# A minibinder against a bacterial methylated-DNA--protein-cysteine methyltransferase

The binder covered a patch of helices and glycine-rich loops on a bacterial methylated-DNA--protein-cysteine methyltransferase, a DNA repair protein. Small alanines and glycines made up much of this surface, with tyrosines, glutamines and an arginine among them.

Target sequence: MVNLNIAELESPIGIITVAVHDGRLCALSFGDYWRDQVRWLERRFGAIDFQRSTDPAGVVRALRAYFDGQLTAIDRIDVDTGGTSFQASVWHALRRVPAGRTTSYGELARAVGSPQAARAVGAANGQNPVSIVVPCHRAIGGNGQLVGYGGGLDRKRWLLQHEGVLSGEATDQKLPLAG

The starting design was a helical minibinder of 76 residues: MSRLFNQMQSFFDGDSEEDREYLERMVEAYEAGNPREAARIFEEYIEEMAGKENKELKADILQFLDDFEEEIEEEE

Here is the predicted structure of the unmutated complex.
């Protein structure tokens, strides 16, 4: 039985649920997708005892600061993503892309030493268990296309606007879809 | 739109015209209320692309497709 500390917070893009194991953030999911995230965690950890916590490992405070405009507040959160060696390498490379910048699947593929693996990088991006903090939303097409995002393209667009990549579109925060 | 379907969309390389065409077909089927057709199009895409890239990647992606098809069955 593995103990995970969980907390929820409200955000401009919906309720966010986080899970922390041994002081490290191992899941960040939008509330409408939490059941799918639990399946991922159970495949990784087996049986889980979820325990509510106010601010496990300081993650809630860091996320609130990020949403308040302190874009680097989440950069020092310790993460434990699990996943295959390839997935982990992609997620590590993503964490080196700062707020306000973007990358592409091709650039990520080259960064992890597999320049022919753009689609495999895309798959790893989509299976990111720690949204926002592992910033898969910063991976976009070379011509600026948003492509896909596990939380939905409306959330991806909002995050990119919040980070200063997309200007003049703050009105997208009123998302028409529950997701 | 389900989380799994959102994740499926991230698999496509936005810089590839062929990938964009598959993605458009898949999204159109899903938005028309036909998630089984969207799953079929995704499987077709995997077969076309995985044979060109990496067999281990193909196996991982097919597991993801199985999860999506299971979600469809649970909703039916």
């Amino acid at each position: 039985m593995v103990n995970l500390n969980i907390a929820e917070l409200e955000s401009p893009i919906g309720i966010i649920t986080v899970a922390v194991h041994d002081g490290r953030l191992c899941a960040l999911s939008f509330g409408d997708y939490w059941r799918d995230q639990v399946r991922w965690l159970e495949r990784r950890f087996g049986a889980i005892d979820f325990q509510r916590s106010t601010d496990p490992a300081g993650v809630v405070r860091a996320l609130r600061a990020y949403f308040d405009g302190q874009l680097t507040a989440i950069d020092r959160i310790d993460v434990d993503t699990g996943g295959t060696s390839f997935q982990a390498s992609v997620w590590h490379a993503l964490r080196r892309v700062p707020a306000g910048r973007t990358t592409s699947y091709g650039e990520l593929a080259r960064a992890v030493g597999s320049p022919q693996a753009a689609r495999a990088v895309g798959a790893a991006n989509g299976q990111n268990p720690v949204s926002i903090v592992v910033p898969c939303h910063r991976a976009i097409g070379g011509n600026g296309q948003l492509v896909g995002y596990g939380g939905g393209l409306d959330r991806k667009r909002w995050l990119l606007q919040h980070e200063g990549v997309l200007s003049g579109e703050a009105t997208d925060q009123k998302l028409p879809l529950a997701g | 739109m389900s989380r799994l379907f959102n994740q499926m969309q991230s698999f496509f390389d936005g810089d590839s015209e062929e990938d964009r065409e598959y993605l458009e077909r898949m999204v159109e089927a899903y938005e028309a209320g036909n998630p089984r057709e969207a799953a079929r199009i995704f499987e077709e895409y995997i077969e076309e692309m995985a044979g060109k890239e990496n067999k281990e990647l193909k196996a991982d992606i097919l597991q993801f497709l199985d999860d999506f098809e299971e979600e469809i069955e649970e909703e039916e």

All structures and binding outcomes described here came from computational prediction, and none was measured. Each substitution was made in the working design, meaning the best one found up to that point.

## 1. N6S

N6, in the binder's first helix, hydrogen-bonded to target Y33 and to the backbone of target G150, and also rested against that glycine. Swapping in serine was predicted to leave a weaker binder, so N6 stayed.

The design could not be placed on the target with confidence, leaving its contacts unknown. Serine may have been too short to bridge the partners that the asparagine amide had reached.

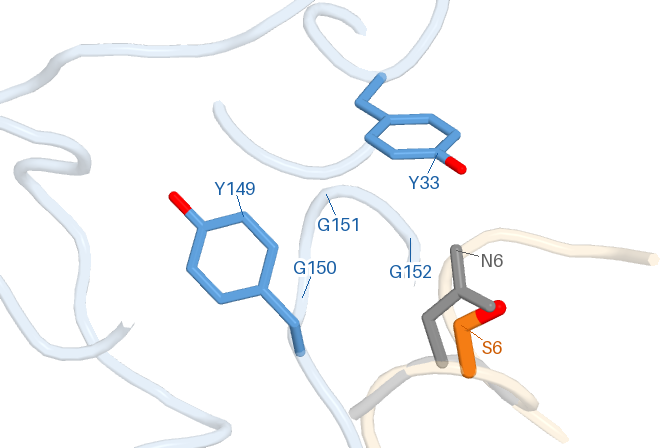
N6S, with the old side chain in gray, the new one in orange and target residues, including Y33 and G150, in blue. These views use one predicted model apiece and draw its polar contacts as dashes; some don't hold up in repeat predictions, and the text doesn't count them.

## 2. D13E

D13, in the loop after the binder's first helix, only grazed target Y105, A118 and R119. The prediction for D13E was unfavorable, and it was dropped.

The longer glutamate lay against target A118, but nearby binder D15 lost its hydrogen bond to the backbone of target G142. The extra reach may have come at the cost of displacing the loop.

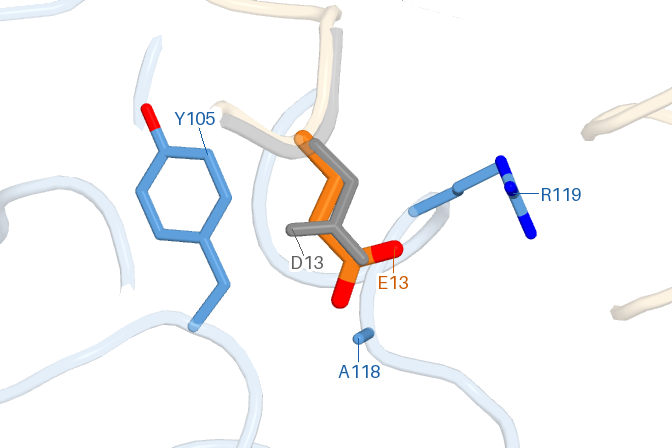
D13E beside target Y105, A118 and R119.

## 3. S10G

Binder S10, in the first helix, sat against target G148 and made a hydrogen bond through its backbone to target Y105. S10G was expected to weaken the complex and was not kept.

No reliable bound arrangement emerged. Glycine has no side chain and tends to destabilize helices, and either property could have contributed.

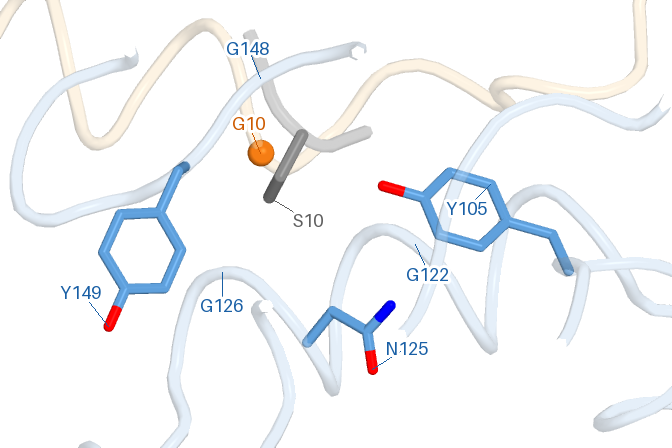
S10G near target Y105, G122, G126 and G148.

## 4. E53D

E53, in the loop before the binder's fourth helix, lay along target R119 and formed a salt bridge with it. With E53D included, the binder was predicted to track the working design closely, and E53 was retained.

Aspartate kept the salt bridge but gave up the packing, which suggested that charge mattered more here than length.

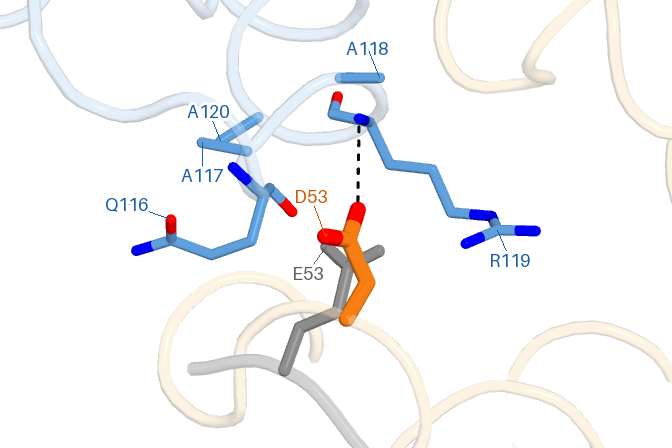
E53D beside target R119 and A120.

## 5. S10D

This design changed binder S10, with its backbone bond to target Y105 and its contact with target G148, to aspartate. Built into the working design, S10D loosened predicted binding and was discarded.

D10 hydrogen-bonded to target Y105 and pressed against target G126 and G148. Those contacts alone did not explain the decline, but stripping water from a carboxylate in such close quarters may have cost more than they returned.

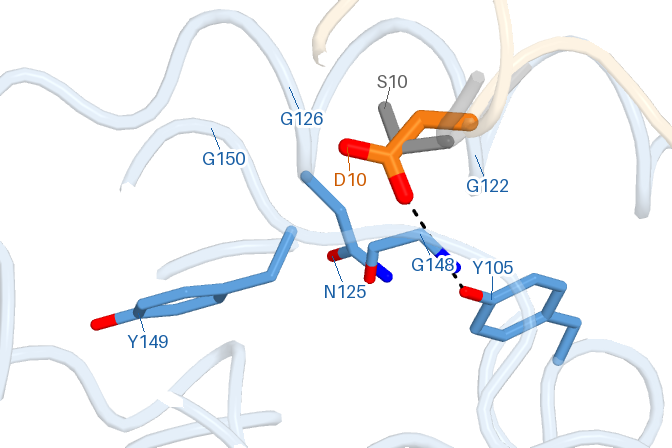
S10D among target Y105, G126 and G148.

## 6. L57F

L57, in the binder's fourth helix, rested on target A120. Swapping in phenylalanine was predicted to give a stronger binder, and L57F became part of the working design.

The ring covered target R119 as well as A120, and its broad face probably suited the arginine's hydrocarbon stem and the small alanine beside it. Elsewhere, binder E56 gained a hydrogen bond to target T84, and binder E71 no longer lay near the like-charged target D36. Binder S10 lost its bond to target Y105 and its packing against target G148.

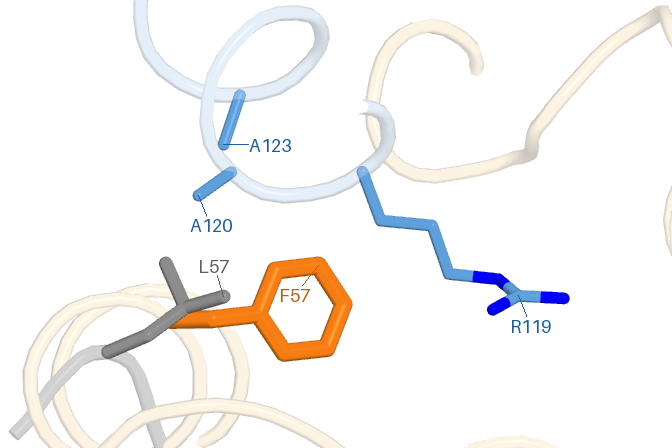
L57F beside target R119, A120 and A123.

## 7. F57M

Binder F57, now lying across target R119 and A120, was changed to methionine. The computed effect on binding was unfavorable, so F57 remained.

Like the original leucine, methionine packed against target A120 but not R119. Binder E56 lost its bond to target T84, and new contacts from binder S10, F11 and S16 did not compensate. Together, the residues tried here suggested that a flat ring fitted better than an aliphatic chain.

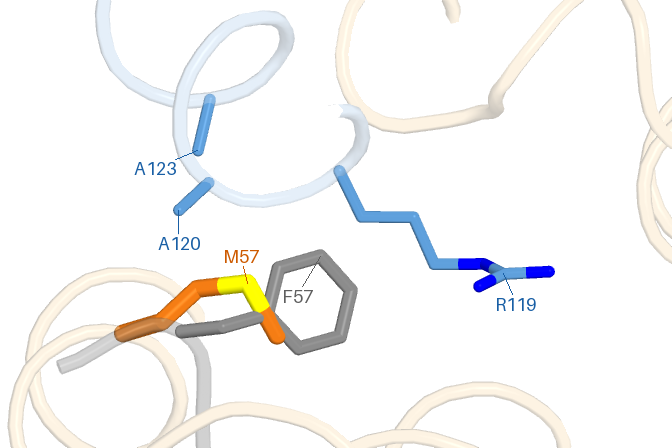
F57M beside target R119, A120 and A123.

## 8. N6D

Binder N6, which linked target Y33 and the backbone of target G150, became the similarly shaped aspartate. N6D was expected to weaken the complex greatly and was rejected.

D6 still hydrogen-bonded to target Y33, but it lost target G150 and touched G152 instead. Asparagine can donate a hydrogen bond to a backbone carbonyl, whereas charged aspartate cannot. Taken with N6S, this pointed to a need for both the reach and the chemistry of the amide.

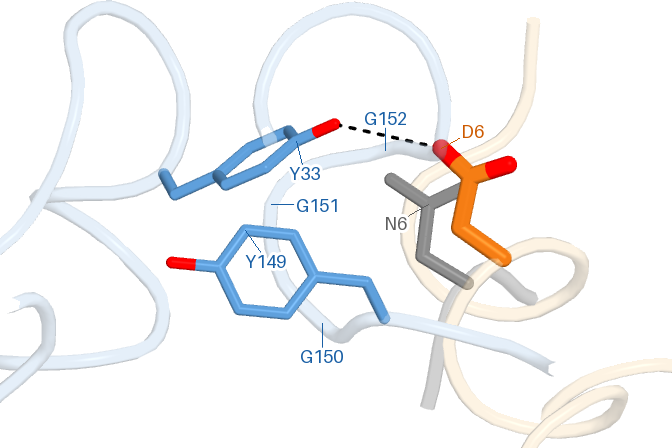
N6D near target Y33, G150 and G152.

## 9. F64V

F64, in the binder's fourth helix, leaned on target Q127. With F64V included, the binder was predicted to fall far short of the working design, and F64 stayed.

Valine scarcely reached target Q127. Binder R3 also lost its hydrogen bond to target Q37, although binder S10 gained a backbone bond to target A123. The small, branched side chain probably left a gap and may have disturbed the packing of the binder's own helices.

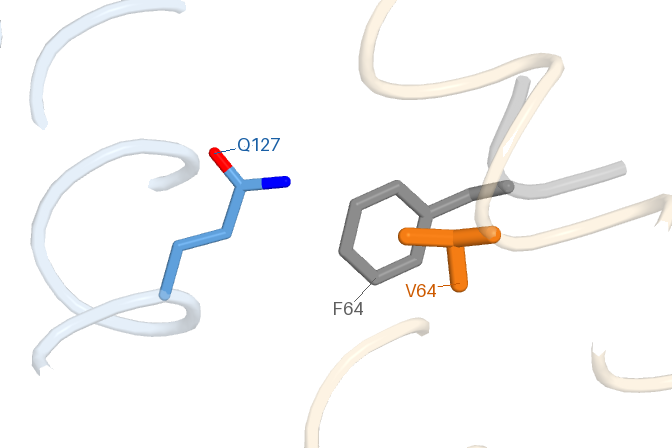
F64V next to target Q127.

## 10. E56N

Binder E56, in the fourth helix, hydrogen-bonded to target T84 and touched target F86. Introduced into the working design, E56N loosened modelled binding and was not carried forward.

Asparagine made no lasting contact with the target, probably because it was too short. Binder F64 also slipped off target Q127, while binder S10 and D67 recovered earlier contacts, so the decline could not be pinned on the T84 bond alone.

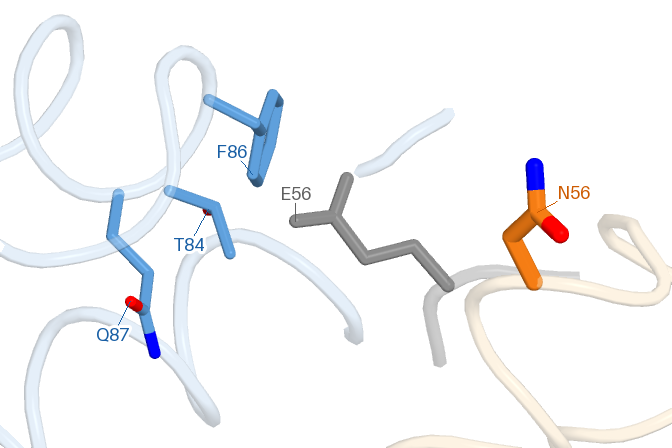
E56N near target T84, F86 and Q87.

## 11. E53K

This substitution reversed the charge of binder E53, a salt-bridge partner of target R119. Swapping in lysine was predicted to leave a weaker binder, and the glutamate was kept.

K53 put a positive charge beside the arginine, and binder E56 lost its bond to target T84. New hydrogen bonds from binder S10 did not offset this. Since aspartate had been tolerated, the likely cause was the switch from attraction to repulsion.

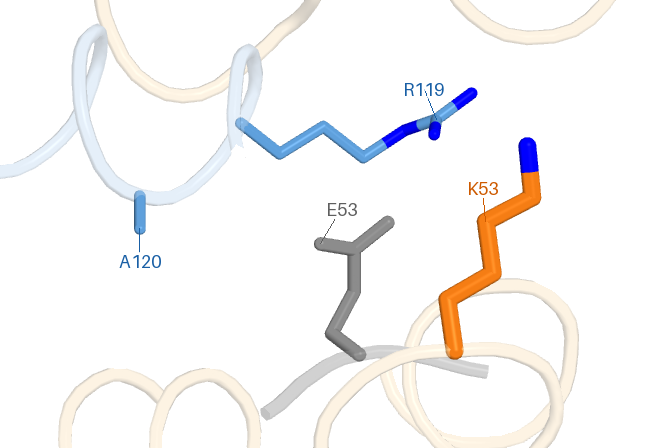
E53K beside target R119 and A120.

## 12. R3Y

R3, early in the binder's first helix, lay against target Y33 and D36 and hydrogen-bonded to target Q37. The prediction for R3Y was favorable, and it joined L57F in the working design.

Tyrosine kept the packing with target Y33 and D36 and extended it to G150. The Q37 bond disappeared, as did the one between binder E56 and target T84. A flat ring can lie close to a glycine's exposed backbone, which may have outweighed those losses.

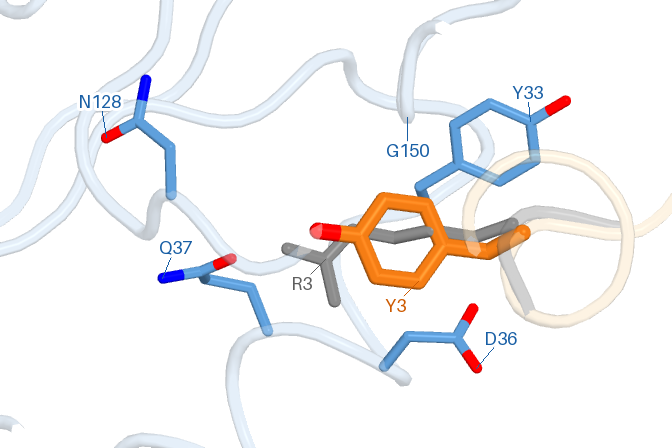
R3Y among target Y33, D36, Q37 and G150.

## 13. D19W

D19, in the binder's second helix, formed a salt bridge with target R119. D19W was expected to weaken the complex severely and was dropped.

Tryptophan lay against target Q145, and the salt bridge was gone. Binder D60 and F64 both lost their hold on target Q127, although binder Q7 and S10 gained contacts. The missing charge was a likely cause, perhaps compounded by the bulky ring shifting the binder.

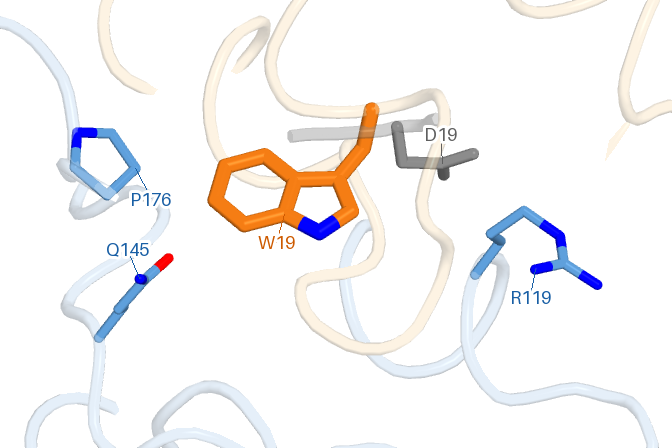
D19W near target R119 and Q145.

## 14. Y3I

Binder Y3, spanning target Y33, D36 and G150, was changed to isoleucine. As long as it carried Y3I, the binder was predicted to underperform the working design, so Y3 stayed.

Isoleucine touched target Y33 and D36 but, like arginine, did not pack against G150. Binder D60 also lost its hydrogen bond to target Q127. Hydrophobicity alone seemed insufficient without the length and flat shape of tyrosine.

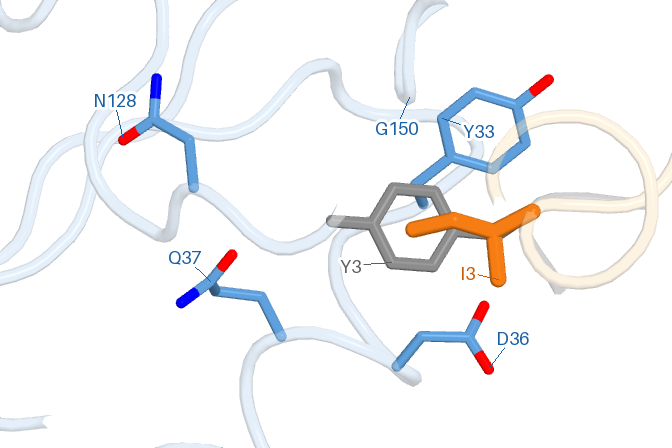
Y3I among target Y33, D36 and G150.

## 15. D15S

D15, in the loop between the binder's first and second helices, hydrogen-bonded to the backbone of target G142. Placed in the working design, D15S loosened predicted binding and was set aside.

Serine found no stable partner on the target. The backbones of binder D13 and G14 bonded to target G142 and N143, respectively, but D13 left target R119 and binder D60 lost its bond to target Q127. The aspartate had probably helped hold the loop in position.

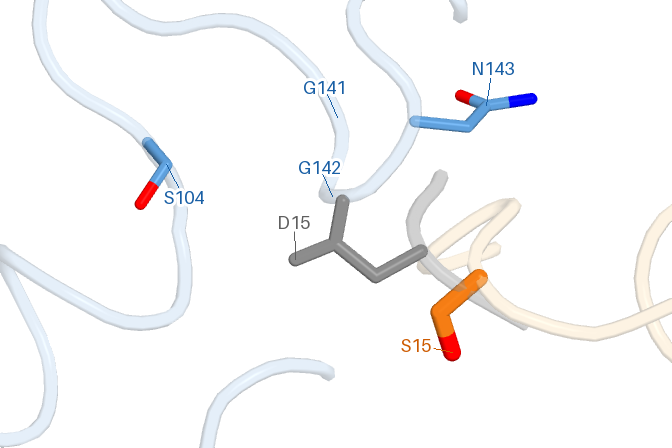
D15S near target G141, G142 and N143.

## 16. S10T

In the working design at this stage, binder S10 only brushed its target neighbors, including Y105, G122, G126 and G148. Swapping in threonine was predicted to give a stronger binder, and S10T was carried forward with R3Y and L57F.

T10 hydrogen-bonded to the backbone of target G122 and nestled against G126 and G148. Its extra methyl group probably filled space left by serine, without the charge of aspartate or the flexibility of glycine.

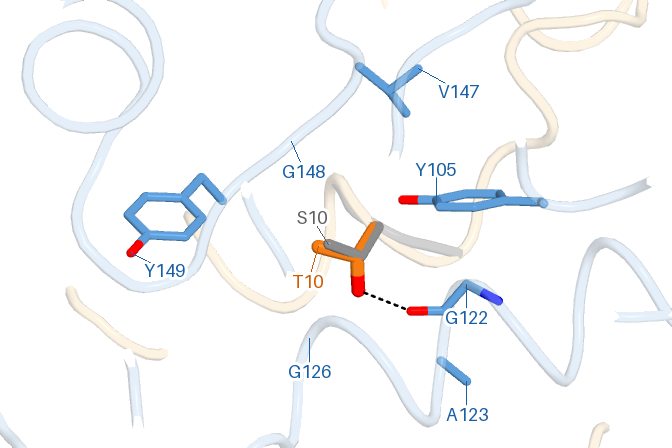
S10T among target G122, G126 and G148.

## 17. D60M

Binder D60, in the fourth helix, now made only glancing contact with target Q127. The modelled effect of D60M on binding was unfavorable, and the aspartate remained.

Methionine settled against target A123, so the contacts offered no clear explanation. A polar residue may have been better suited to the space beside target Q127.

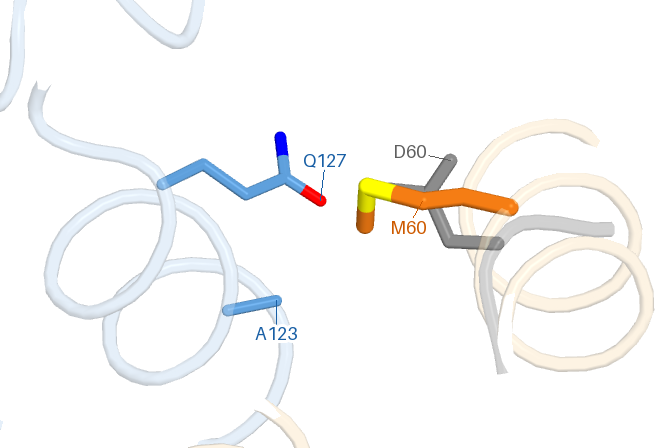
D60M near target A123 and Q127.

## 18. Q9F

Q9, in the binder's first helix, lightly touched target V147, G148 and L153. Q9F was expected to weaken the complex greatly and was not kept.

The ring pressed on target G148, while binder T10 traded its bond to target G122 for a backbone bond to A123. Binder R20 and L23 came away from target Q145 and V147. Farther off, binder D67 paired with target R43, and binder E71 approached the like-charged target D36. Such widespread changes suggested that the ring had wedged the binder into a different position.

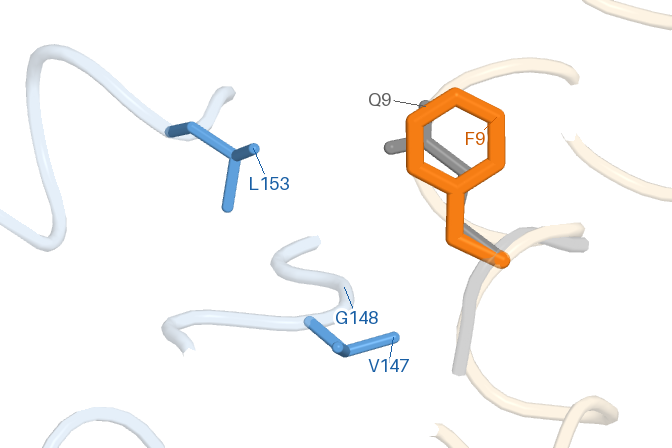
Q9F beside target V147, G148 and L153.

## The final design

The best design overall came from design 16 and carried R3Y, S10T and L57F: MSYLFNQMQTFFDGDSEEDREYLERMVEAYEAGNPREAARIFEEYIEEMAGKENKEFKADILQFLDDFEEEIEEEE

It was predicted to bind far better than the starting design, and its interface was modelled with confidence.

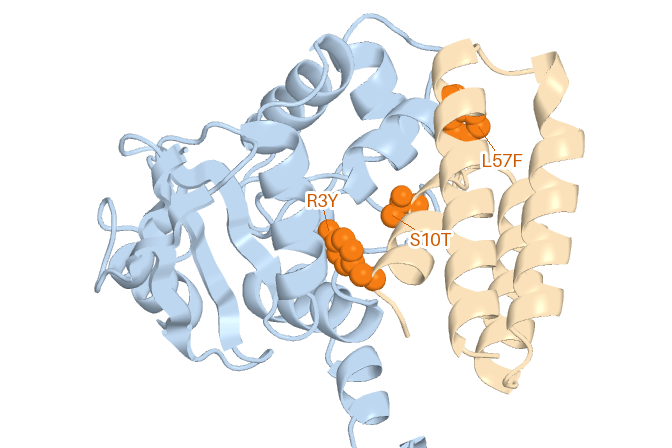
The final complex, with the target in pale blue, the binder in pale orange and the side chains changed by R3Y, S10T and L57F as orange spheres.

## What this target wanted from a binder

Along the binder's first helix, the predictions favored side chains that fitted closely against the target's glycines. These were a tyrosine at position 3 reaching from target Y33 to G150, an asparagine at 6 hydrogen-bonding to both, and a small, neutral threonine at 10 among target G122, G126 and G148. In the following loop, they favored aspartate at 15 against the backbone of target G142.

Around target R119, the predictions favored negative charge combined with broad packing. The binder supplied aspartate at 19, either acidic residue at 53, and a phenylalanine at 57 that covered target R119, A120 and A123 in the final design. Binder Y45 and M49 also met the arginine but were never varied. Elsewhere on the binder's fourth helix, phenylalanine was preferred at 64, against target Q127.

The predictions disfavored large rings at binder positions 9 and 19, negative charge at 6 and 10, positive charge at 53, and aliphatic replacements for the rings at 3, 57 and 64. They also went against shorter side chains at 6, 10, 15 and 56, a longer acid at 13 and methionine at 60, even where the new residue gained a contact of its own.